The target is a DUF4440 domain-containing protein from Spirosomataceae.

Target sequence: MFSFNSKAQNADDLKQIIIKKYKRVRTTLKNGDPNYVLEMLANDAILFLPNGTEVVGKAALKPFYEKVALTGIDIESTPTAVELLSETTAFEVGIFTSTTKTSKKNSAKYINIWKKIDGDWKLYKAIDQAKL

Starting nanobody, numbered sequentially along the chain: QVQLVESGGGLVQPGGSLRLSCAASGIISNIFYMGWYRQAPGKQRELVARSDSDGDTDYADSVKGRFTISRDNDKSTVYLQMNSLKPEDTAVYYCNIEWLSGGMPALFESWGQGTQVTVSS

Here is the predicted structure of the unmutated complex.
């Protein structure tokens, strides 16, 4: 059962949880550690790529996050809106920015779907806006 | 599929010049690095030149002052101007890009098929 204030407060609470998760992802990846971002993924998470392929599952995604950890790229994801679709499913939009050691930011808009699994919010589906 | 199309290789005499180009095709966002690597027979692939999205460059010491990398971000194309070529520059030259994708982005890498550069003695 949701009231207007209760649903808005629950979405705001989830937004803060996601912000804290993204801060930890940023710190651990910069320190060469991909384990937290992998832990944050659902086991069956999917990244949808602009070339039309899909990378399905945590095991398939692992090498790509290991590469982020090795490169020293500073990735900062900033949610702009979060919407609860149910008690266990949420829609997030935001912007990520990325910076190399010597370079300025690149950015892209993204959409993420989150699922609450065993009391923890996991990233389930993710896509970013491609630039043609 | 991200595809990289290289052109501009060939046979030149020592002291000559070549201009390599590489266009990335397909839908790509957030290309961080575009660059050139080379591999001579029996040797490991080595970085030649790399440009980030802001135009900051990194060159192998052996090519500084002779090679110039440039990129056109709007066309997802990278160029290598090779001047004062030497026999030791003979190699297969590979285009490479590194790019971020996903709403919690991961880093992907793509390679071209390579183009032969031969500097005859």
């Amino acid at each position: 059962m949701f009231s207007f204030n209760s649903k808005a407060q629950n979405a705001d609470d989830l937004k803060q949880i996601i912000i804290k998760k993204y801060k930890r992802v940023r710190t651990t990846l910069k320190n060469g550690d991909p384990n937290y971002v992998l832990e944050m993924l659902a086991n069956d998470a999917i990244l949808f790529l602009p070339n039309g392929t899909e990378v399905v599952g945590k095991a398939a995604l692992k090498p790509f996050y290991e590469k982020v950890a090795l490169t020293g790229i500073d990735i900062e994801s900033t949610p702009t809106a979060v919407e609860l679709l149910s008690e266990t499913t949420a829609f997030e939009v935001g912007i990520f920015t990325s910076t190399t050691k010597t370079s300025k930011k690149n950015s892209a808009k993204y959409i993420n779907i989150w699922k609450k699994i065993d009391g923890d919010w996991k990233l389930y589906k993710a896509i970013d806006q491609a630039k043609l | 599929q991200v595809q990289l199309v290289e052109s501009g290789g060939g046979l030149v005499q020592p002291g000559g010049s070549l201009r390599l180009s590489c266009a990335a095709s397909g839908i790509i966002s957030n290309i961080f690095y575009m660059g050139w690597y080379r591999q001579a027979p029996g040797k490991q692939r080595e970085l030649v030149a790399r440009s980030d999205s802001d135009g900051d460059t990194d060159y192998a010491d052996s090519v500084k002052g002779r090679f110039t990398i440039s990129r056109d971000n709007d066309k997802s194309t990278v160029y290598l101007q090779m001047n004062s070529l030497k026999p030791e520059d003979t190699a297969v030259y590979y285009c490479n890009i590194e790019w971020l994708s996903g709403g919690m982005p991961a880093l992907f890498e793509s390679w071209g098929q390579g183009t032969q550069v031969t500097v005859s003695s």

Both the structures and the effects on binding described here were computed by a model, not measured at the bench.

The first candidate carried Leu100His, in CDR3 of the nanobody. Leu100 had only grazed the target, brushing Ile73, Ile75, Ser98 and Asp128. Versus the starting design, Leu100His was predicted to bind far worse, so the starting design remained the current lead. The model gave no trustworthy placement for the histidine, and its contacts cannot be read. A plausible reason is polarity: histidine is less at ease than leucine beside the target's isoleucines.

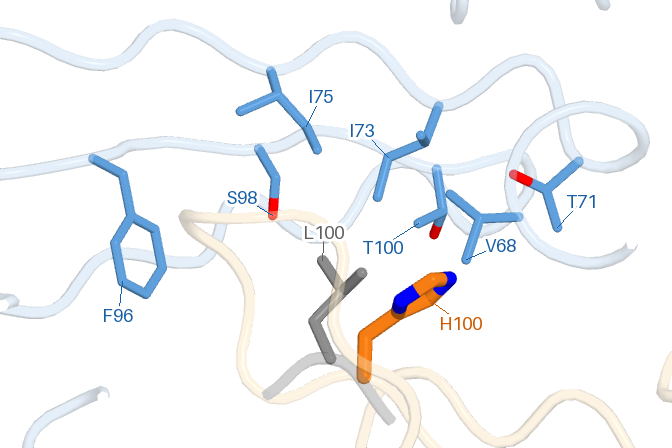
Leu100His in close-up, with the old side chain in gray, the new one in orange and target residues, among them Ile73, Ile75 and Phe96, in blue. Throughout, dashed lines are the polar contacts of just the one model drawn; only those that persist from model to model count as bonds in the text.

The next candidate carried Ile28Thr, in CDR1. Ile28 had lain at the margin of the interface, lightly touching the target's Pro50 and Lys131. Carrying Ile28Thr, the binder was predicted to attach to the target with about equal firmness, and the current lead stayed as it was. Thr28 made no lasting contact. Elsewhere, the binder's Gln1 reached Asn51 and its Phe108 reached Leu47, while Ile27 lost Ala130, Phe32 lost Ser98 and the backbone of Gly103 lost its hydrogen bond to Asn112. Probably little changed because the isoleucine had contributed little.

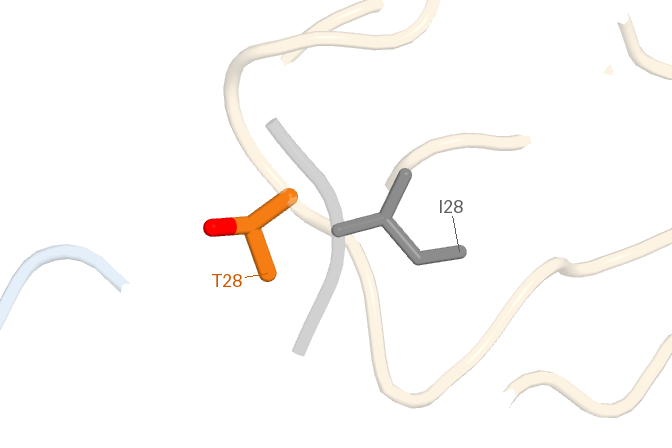
Ile28Thr in close-up, with the old binder laid onto the new pose and no target residue near enough to be drawn.

Ser53Ala came next, in CDR2, where Ser53 had just brushed the target's Asn106. It was Ser53Ala whose consequences for binding were modelled here: predicted binding improved, and this candidate became the current lead. The backbone of Ala53 now formed a hydrogen bond to Lys104, and that of Gly103 formed one to Asp128 in place of its bond to Asn112. Phe32 no longer touched Ser98, nor Glu98 Lys67. The contacts do not clearly explain the gain, since a serine backbone could in principle make the same bond to Lys104.

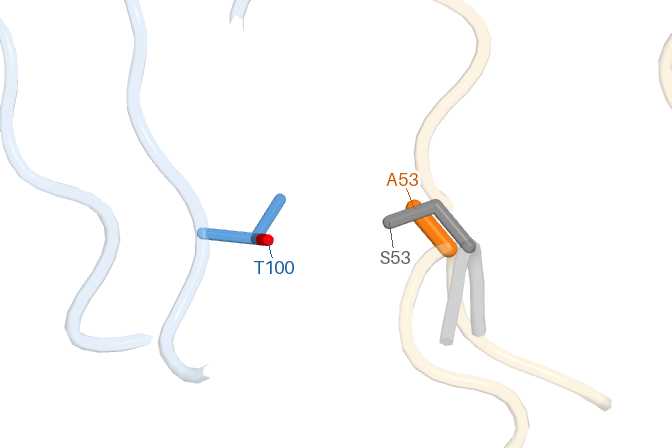
Ser53Ala in close-up, with the old binder laid onto the new pose and the target's Thr100 drawn.

With alanine kept at position 53, the following candidate added Asn30Met in CDR1. Asn30 had rested against the target's Asn106. Versus the current lead, Asn30Met was predicted to bind better, and it was carried forward. Met30 kept Asn106 and extended over Ser98, Thr100 and Lys105. Phe108 also gained contact with Leu47, while the Gly103 backbone lost its hydrogen bond to Asp128. The likely reason is the longer, less polar side chain, which covers more of the target's surface than asparagine can.

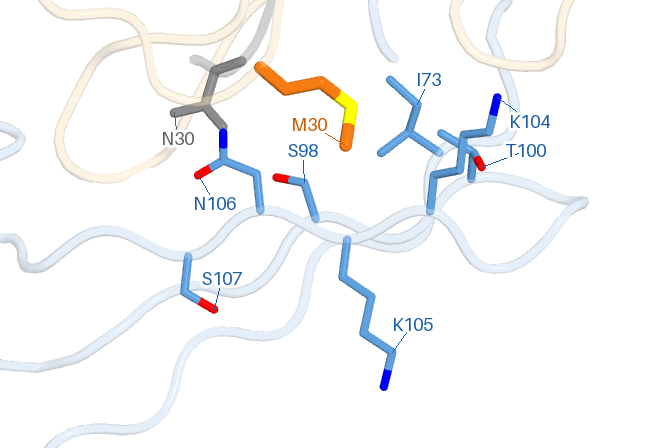
Asn30Met in close-up, with target residues Ser98, Thr100, Lys105 and Asn106 among those drawn.

Attention then moved to CDR3 with Gly103Ser. Gly103 had sat close to the target, skimming Phe96, Tyr110, Asn112, Ala126, Ile127 and Asp128. Carrying Gly103Ser, the binder was predicted to attach far less firmly, and the current lead was retained. The loss came despite apparent gains: Ser103 lay against Tyr110, its side chain hydrogen-bonded to Asn112 and its backbone to Asp128, and the binder's Glu98 formed a salt bridge with Lys67. Size is the probable difficulty, as even a small side chain takes up room that glycine leaves free.

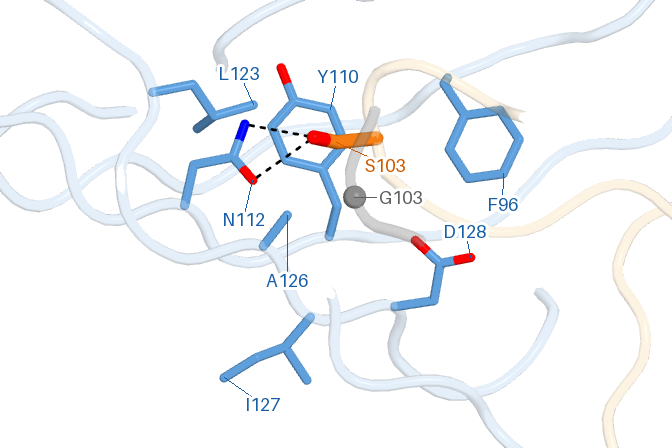
Gly103Ser in close-up, with target residues Tyr110, Asn112 and Asp128 among those drawn.

The next mutation was Pro105Gly, also in CDR3. Pro105 had rested against the target's Ile75 and Phe96. It was Pro105Gly whose consequences were modelled here: predicted binding worsened, and the current lead did not change. Gly105 merely skimmed Tyr65, Val68, Ile75 and Phe96. Glu98 gained packing and a salt bridge with Lys67, but Ser101 lost its hydrogen bond to Asp128. The simplest inference is that removing the proline ring took away nonpolar surface that had covered Ile75 and Phe96.

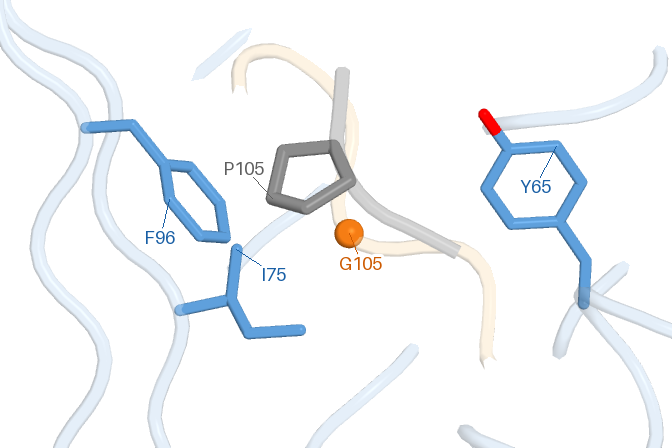
Pro105Gly in close-up, with the target's Tyr65, Ile75 and Phe96 drawn.

One candidate then combined Asp56Ser in CDR2 with Gly102Thr and Phe108Tyr in CDR3. In the lead, Asp56 had formed a salt bridge with the target's Lys101, the backbone of Gly102 had hydrogen-bonded to Asp128, and Phe108 had lain among Leu47, Leu49, Val55 and Phe64. Versus the current lead, the combination was predicted to bind far worse, and it was set aside. The model could not place any of the new residues reliably. Serine cannot replace aspartate's charge, but the loss cannot be assigned to that or to either other mutation, because the three were made together.

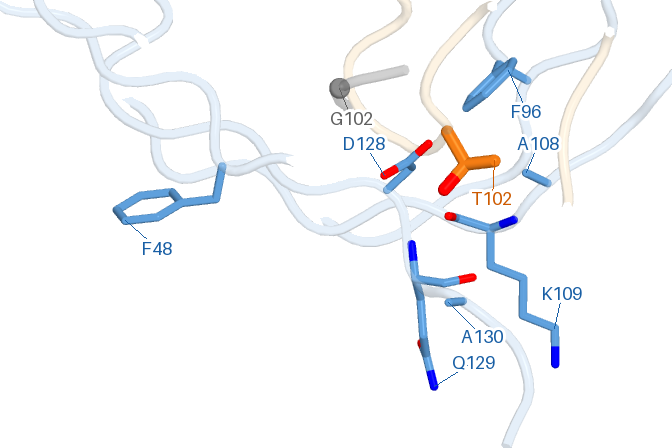
Gly102Thr from the combined candidate, laid onto the earlier design's pose, with target residues Phe96, Lys109 and Asp128 among those drawn.

Another combination followed: Ile28Thr and Ser29Gly in CDR1, with Trp99Tyr in CDR3. Ile28 had grazed the target's Asn106, Ser29 had rested against Phe96, and Trp99 had covered Pro50. Carrying these mutations, the binder was predicted to attach more firmly, and it became the current lead. Thr28 now hydrogen-bonded through its backbone to Asn106 and through its side chain to Asp128, and lay against Asp128, Ala130 and Lys131. Gly29 only skimmed Phe96, Asn106 and Asp128, and Tyr99 held no lasting contact. The Met30 backbone gained a hydrogen bond to Asn106, and Leu100 settled against Ile75. Threonine's ability to hydrogen-bond suits this polar edge, but Ile28Thr alone had been neutral in the starting design, so the gain belongs to the group.

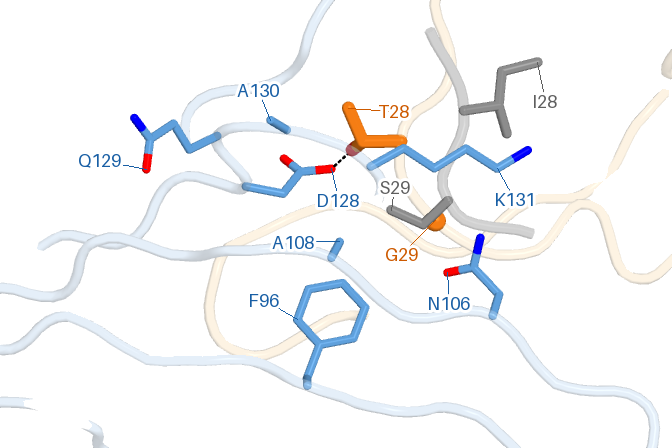
Ile28Thr and Ser29Gly in close-up, with target residues Asn106, Asp128, Ala130 and Lys131 among those drawn.

Phe32Tyr was tried next, in CDR1. Phe32 had lain against the target's Thr71, Ile73 and Thr100. It was Phe32Tyr whose consequences were modelled here: predicted binding held about level, and the current lead remained in place. Tyr32 touched the same three residues, while Tyr99 regained Pro50. The likely reason is that tyrosine keeps an aromatic ring of the same size, and its added hydroxyl found no new partner.

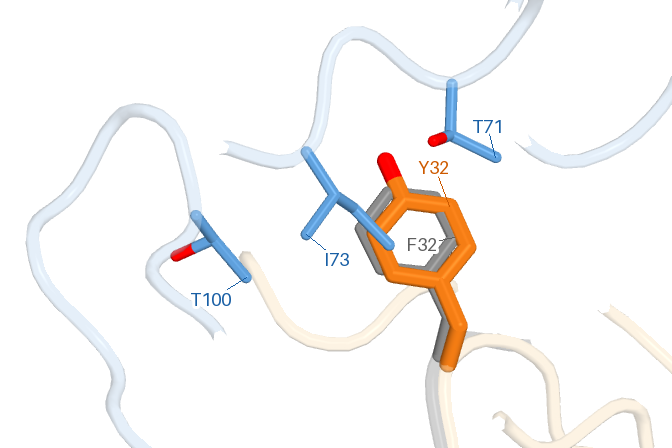
Phe32Tyr in close-up, with the target's Thr71, Ile73 and Thr100 drawn.

Phe108Gln then tested the far end of CDR3. Phe108 had been surrounded by the target's Leu47, Leu49, Val55 and Phe64. Versus the current lead, Phe108Gln was predicted to bind worse, and the lead was unchanged. Gln108 kept Leu49 and Phe64 but lost Leu47 and Val55. Ser101 also exchanged its hydrogen bond to Asp128 for contact with Pro50. Polarity is the probable cause: glutamine's amide is poorly matched to a surface built from nonpolar side chains.

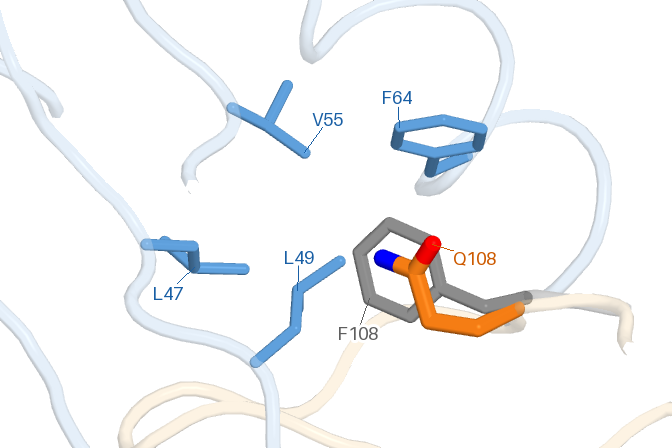
Phe108Gln in close-up, with the target's Leu47, Leu49, Val55 and Phe64 drawn.

The next candidate carried Tyr33Trp, in CDR1, where Tyr33 had only brushed the target's Thr71. Carrying Tyr33Trp, the binder was predicted to attach with about equal firmness, and the current lead was kept. Trp33 made no lasting contact with the target. A residue so slightly engaged probably had little binding to lose.

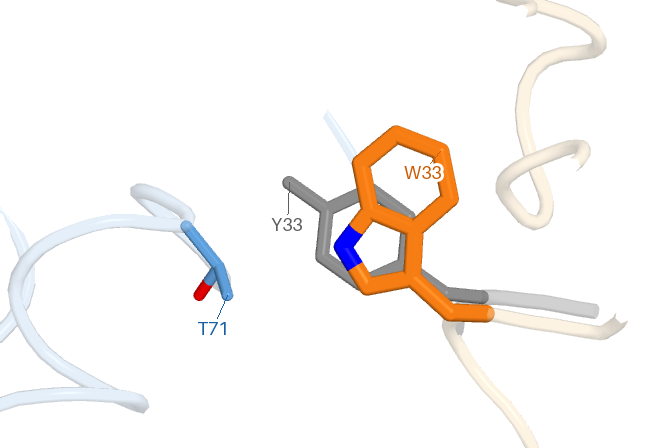
Tyr33Trp in close-up, with the target's Thr71 drawn.

Ser101Lys followed, in CDR3. The side chain of Ser101 had hydrogen-bonded to the target's Asp128. It was Ser101Lys whose consequences were modelled here: predicted binding worsened greatly, and the current lead was retained. Yet Lys101 formed a salt bridge with Asp128, hydrogen-bonded to the backbone of Phe48 and lay against Leu47, Leu49 and Pro50. At the same time, the binder's Met104 lost Tyr22, Val25 and Val37, touching Leu47 and Ala126 instead. The bulk of lysine may have disturbed the loop, at a cost the new salt bridge did not repay.

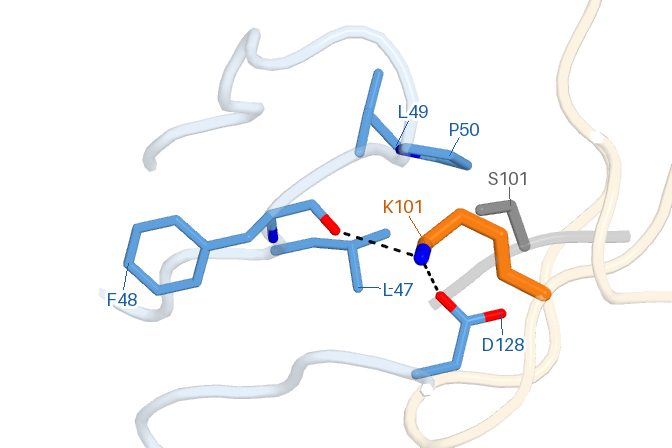
Ser101Lys in close-up, with target residues Leu47, Phe48, Pro50 and Asp128 among those drawn.

A further CDR3 candidate combined Leu100Gly, Ser101Ala and Leu107Phe. Leu100 had lain against the target's Val68, Ile73 and Ile75, and Ser101 had hydrogen-bonded to Asp128. Leu107 had paired backbone to backbone with Phe64 while its side chain covered Lys67 and Val68. Versus the current lead, the combination was predicted to bind far worse, and it was not carried forward. None of the new residues was placed reliably. Glycine gives up leucine's nonpolar surface and alanine cannot hydrogen-bond through its side chain, but the share of each mutation remains unknown.

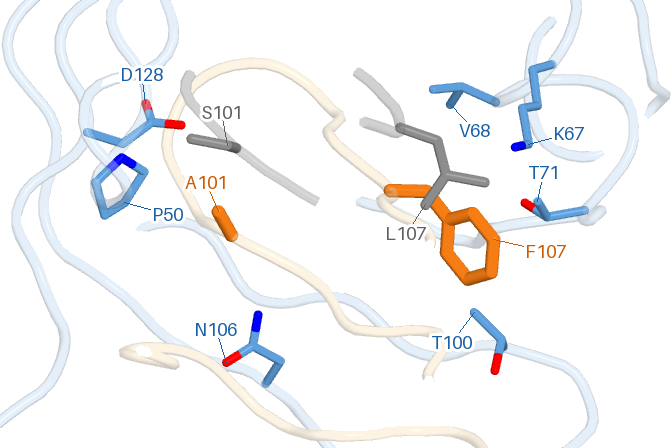
Ser101Ala and Leu107Phe in close-up, with target residues Lys67, Val68 and Asp128 among those drawn.

Gly102Asp was examined on its own. The backbone of Gly102 had hydrogen-bonded to the target's Asp128. Carrying Gly102Asp, the binder was predicted to attach far less firmly, and the current lead stood. That backbone bond survived, and Asp102 also lay against Ala108 and Asp128. Thr28, however, lost its hydrogen bond and packing with Asp128, and the Met30 backbone lost its bond to Asn106. Repulsion between two negative charges, Asp102 and the target's Asp128, probably contributed.

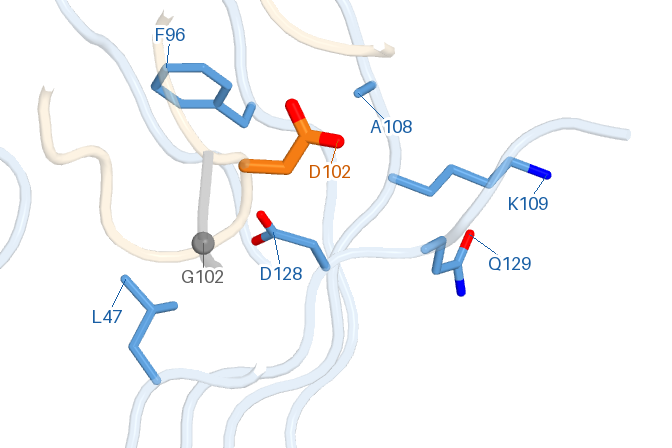
Gly102Asp in close-up, with target residues Ala108, Lys109 and Asp128 among those drawn.

The same position was then given an uncharged side chain, Gly102Ser, in place of the glycine whose backbone bonded to Asp128. It was Gly102Ser whose consequences were modelled here: predicted binding worsened greatly, and the current lead was kept. Ser102 retained the backbone bond, and its side chain hydrogen-bonded to Asp128 and to the backbone of Lys109 while touching Phe96. In exchange, Thr28 lost its packing on Asp128, Ser101 lost its hydrogen bond there, and Leu100 moved from Ile75 to Phe96. The Ala53 backbone gained a bond to Lys104. Since serine has no charge, repulsion cannot be the whole story at this position; lack of room for a side chain fits both variants.

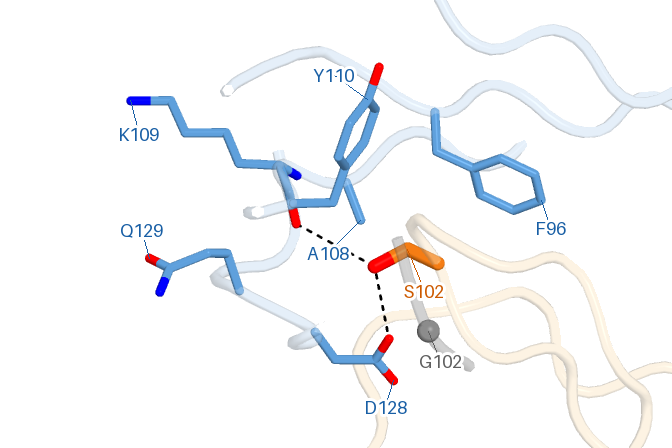
Gly102Ser in close-up, with the old binder laid onto the new pose and target residues Phe96, Lys109 and Asp128 among those drawn.

Position 30 was revisited with Met30Asn. Met30 had covered the target's Ser98, Thr100, Lys105 and Asn106, with a backbone hydrogen bond to Asn106. Versus the current lead, Met30Asn was predicted to bind far worse, and the lead was unchanged. Asn30 hydrogen-bonded to Ser98 and touched Asn106, but lost the rest. Thr28 lost its hydrogen bonds to Asn106 and Asp128, though the Ala53 backbone gained Lys104, Tyr99 gained Pro50 and Phe108 gained Leu61. The shorter, more polar side chain probably covers too little of the surface.

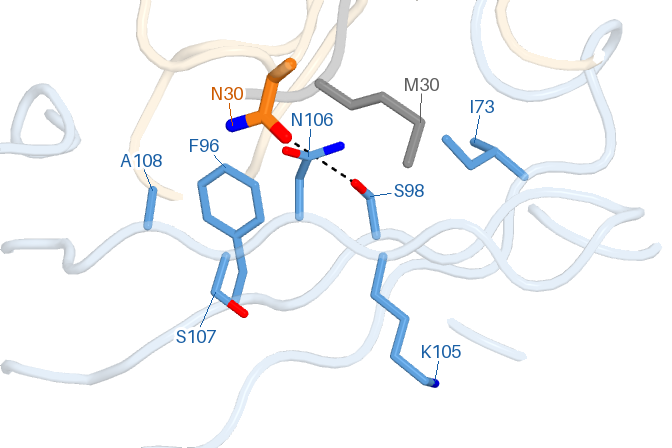
Met30Asn in close-up, with target residues Ser98, Lys105 and Asn106 among those drawn.

Met30His offered a larger polar alternative to the same methionine, with its cover over Ser98, Thr100, Lys105 and Asn106. Carrying Met30His, the binder was predicted to attach less firmly, and the current lead was retained. His30 kept those packing contacts, added Ile73, and hydrogen-bonded through its side chain to Ser98 and to the backbones of Ser98 and Lys104. Phe32 lost Ile73 and Thr100, and Asp54 lost Thr100. Contacts at position 30 alone would not predict this loss; histidine's greater polarity is one possible reason.

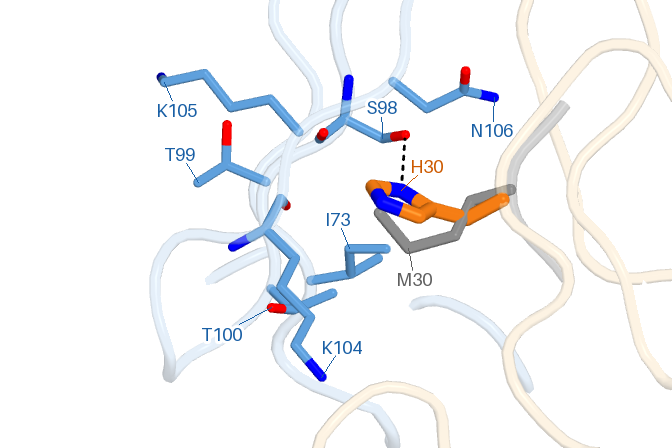
Met30His in close-up, with target residues Ile73, Ser98, Lys104 and Asn106 among those drawn.

The overall best was therefore the candidate that joined Ile28Thr, Ser29Gly and Trp99Tyr to the earlier Ser53Ala and Asn30Met. It was predicted to bind far better than the starting design.

Final nanobody sequence: QVQLVESGGGLVQPGGSLRLSCAASGITGMIFYMGWYRQAPGKQRELVARSDADGDTDYADSVKGRFTISRDNDKSTVYLQMNSLKPEDTAVYYCNIEYLSGGMPALFESWGQGTQVTVSS

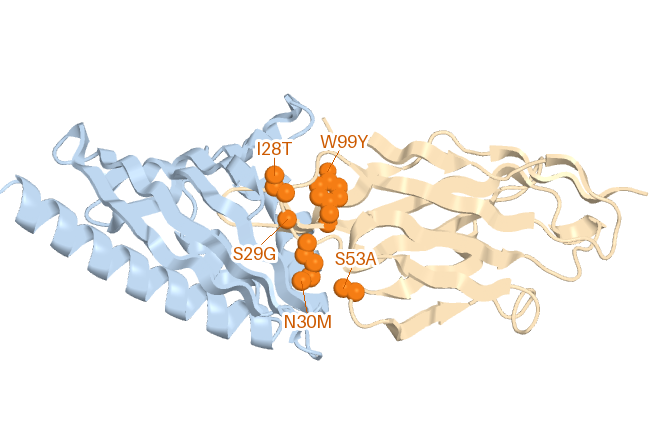
The whole final complex, with the target in pale blue, the nanobody in pale orange and the side chains that differ from the start as orange spheres.

For this target, the predictions favor a nanobody whose CDR3 fills a largely nonpolar surface. Met104 reaches among Tyr22, Val25, Val37, Met40, Tyr65 and Leu123, although no replacement was tried there. Position 108 needs a large nonpolar side chain against Leu47, Leu49, Val55 and Phe64: glutamine was predicted to be worse, while tyrosine was seen only in a failed combination. Proline at 105 is favored over glycine, and leucine at 100 over histidine. Leu107 pairs with Phe64 through its backbone, but its side-chain preference was never isolated.

Near Asp128, small residues are favored. Glycine at 102 outperformed both aspartate and serine, and glycine at 103 outperformed serine, even where the replacements gained hydrogen bonds. Ser101 suits its place better than lysine, whose opposite charge to Asp128 did not rescue it.

In CDR1, position 30 favors methionine over asparagine and histidine, along the strip formed by Ser98, Thr100, Lys105 and Asn106. Thr28 can hydrogen-bond to Asn106 and Asp128, but its benefit appeared only alongside Ser29Gly and Trp99Tyr. Position 32 accepts either phenylalanine or tyrosine, and position 33 tolerates tryptophan. In CDR2, alanine at 53 is favored over serine for reasons the contacts leave open, and Asp54 can hydrogen-bond to Thr100 and Thr102.

The predictions thus advise against polar side chains on the nonpolar surface, bulk at the CDR3 glycines, and added negative charge beside Asp128. They also caution that a new hydrogen bond or salt bridge is a poor bargain when it costs the contacts around it.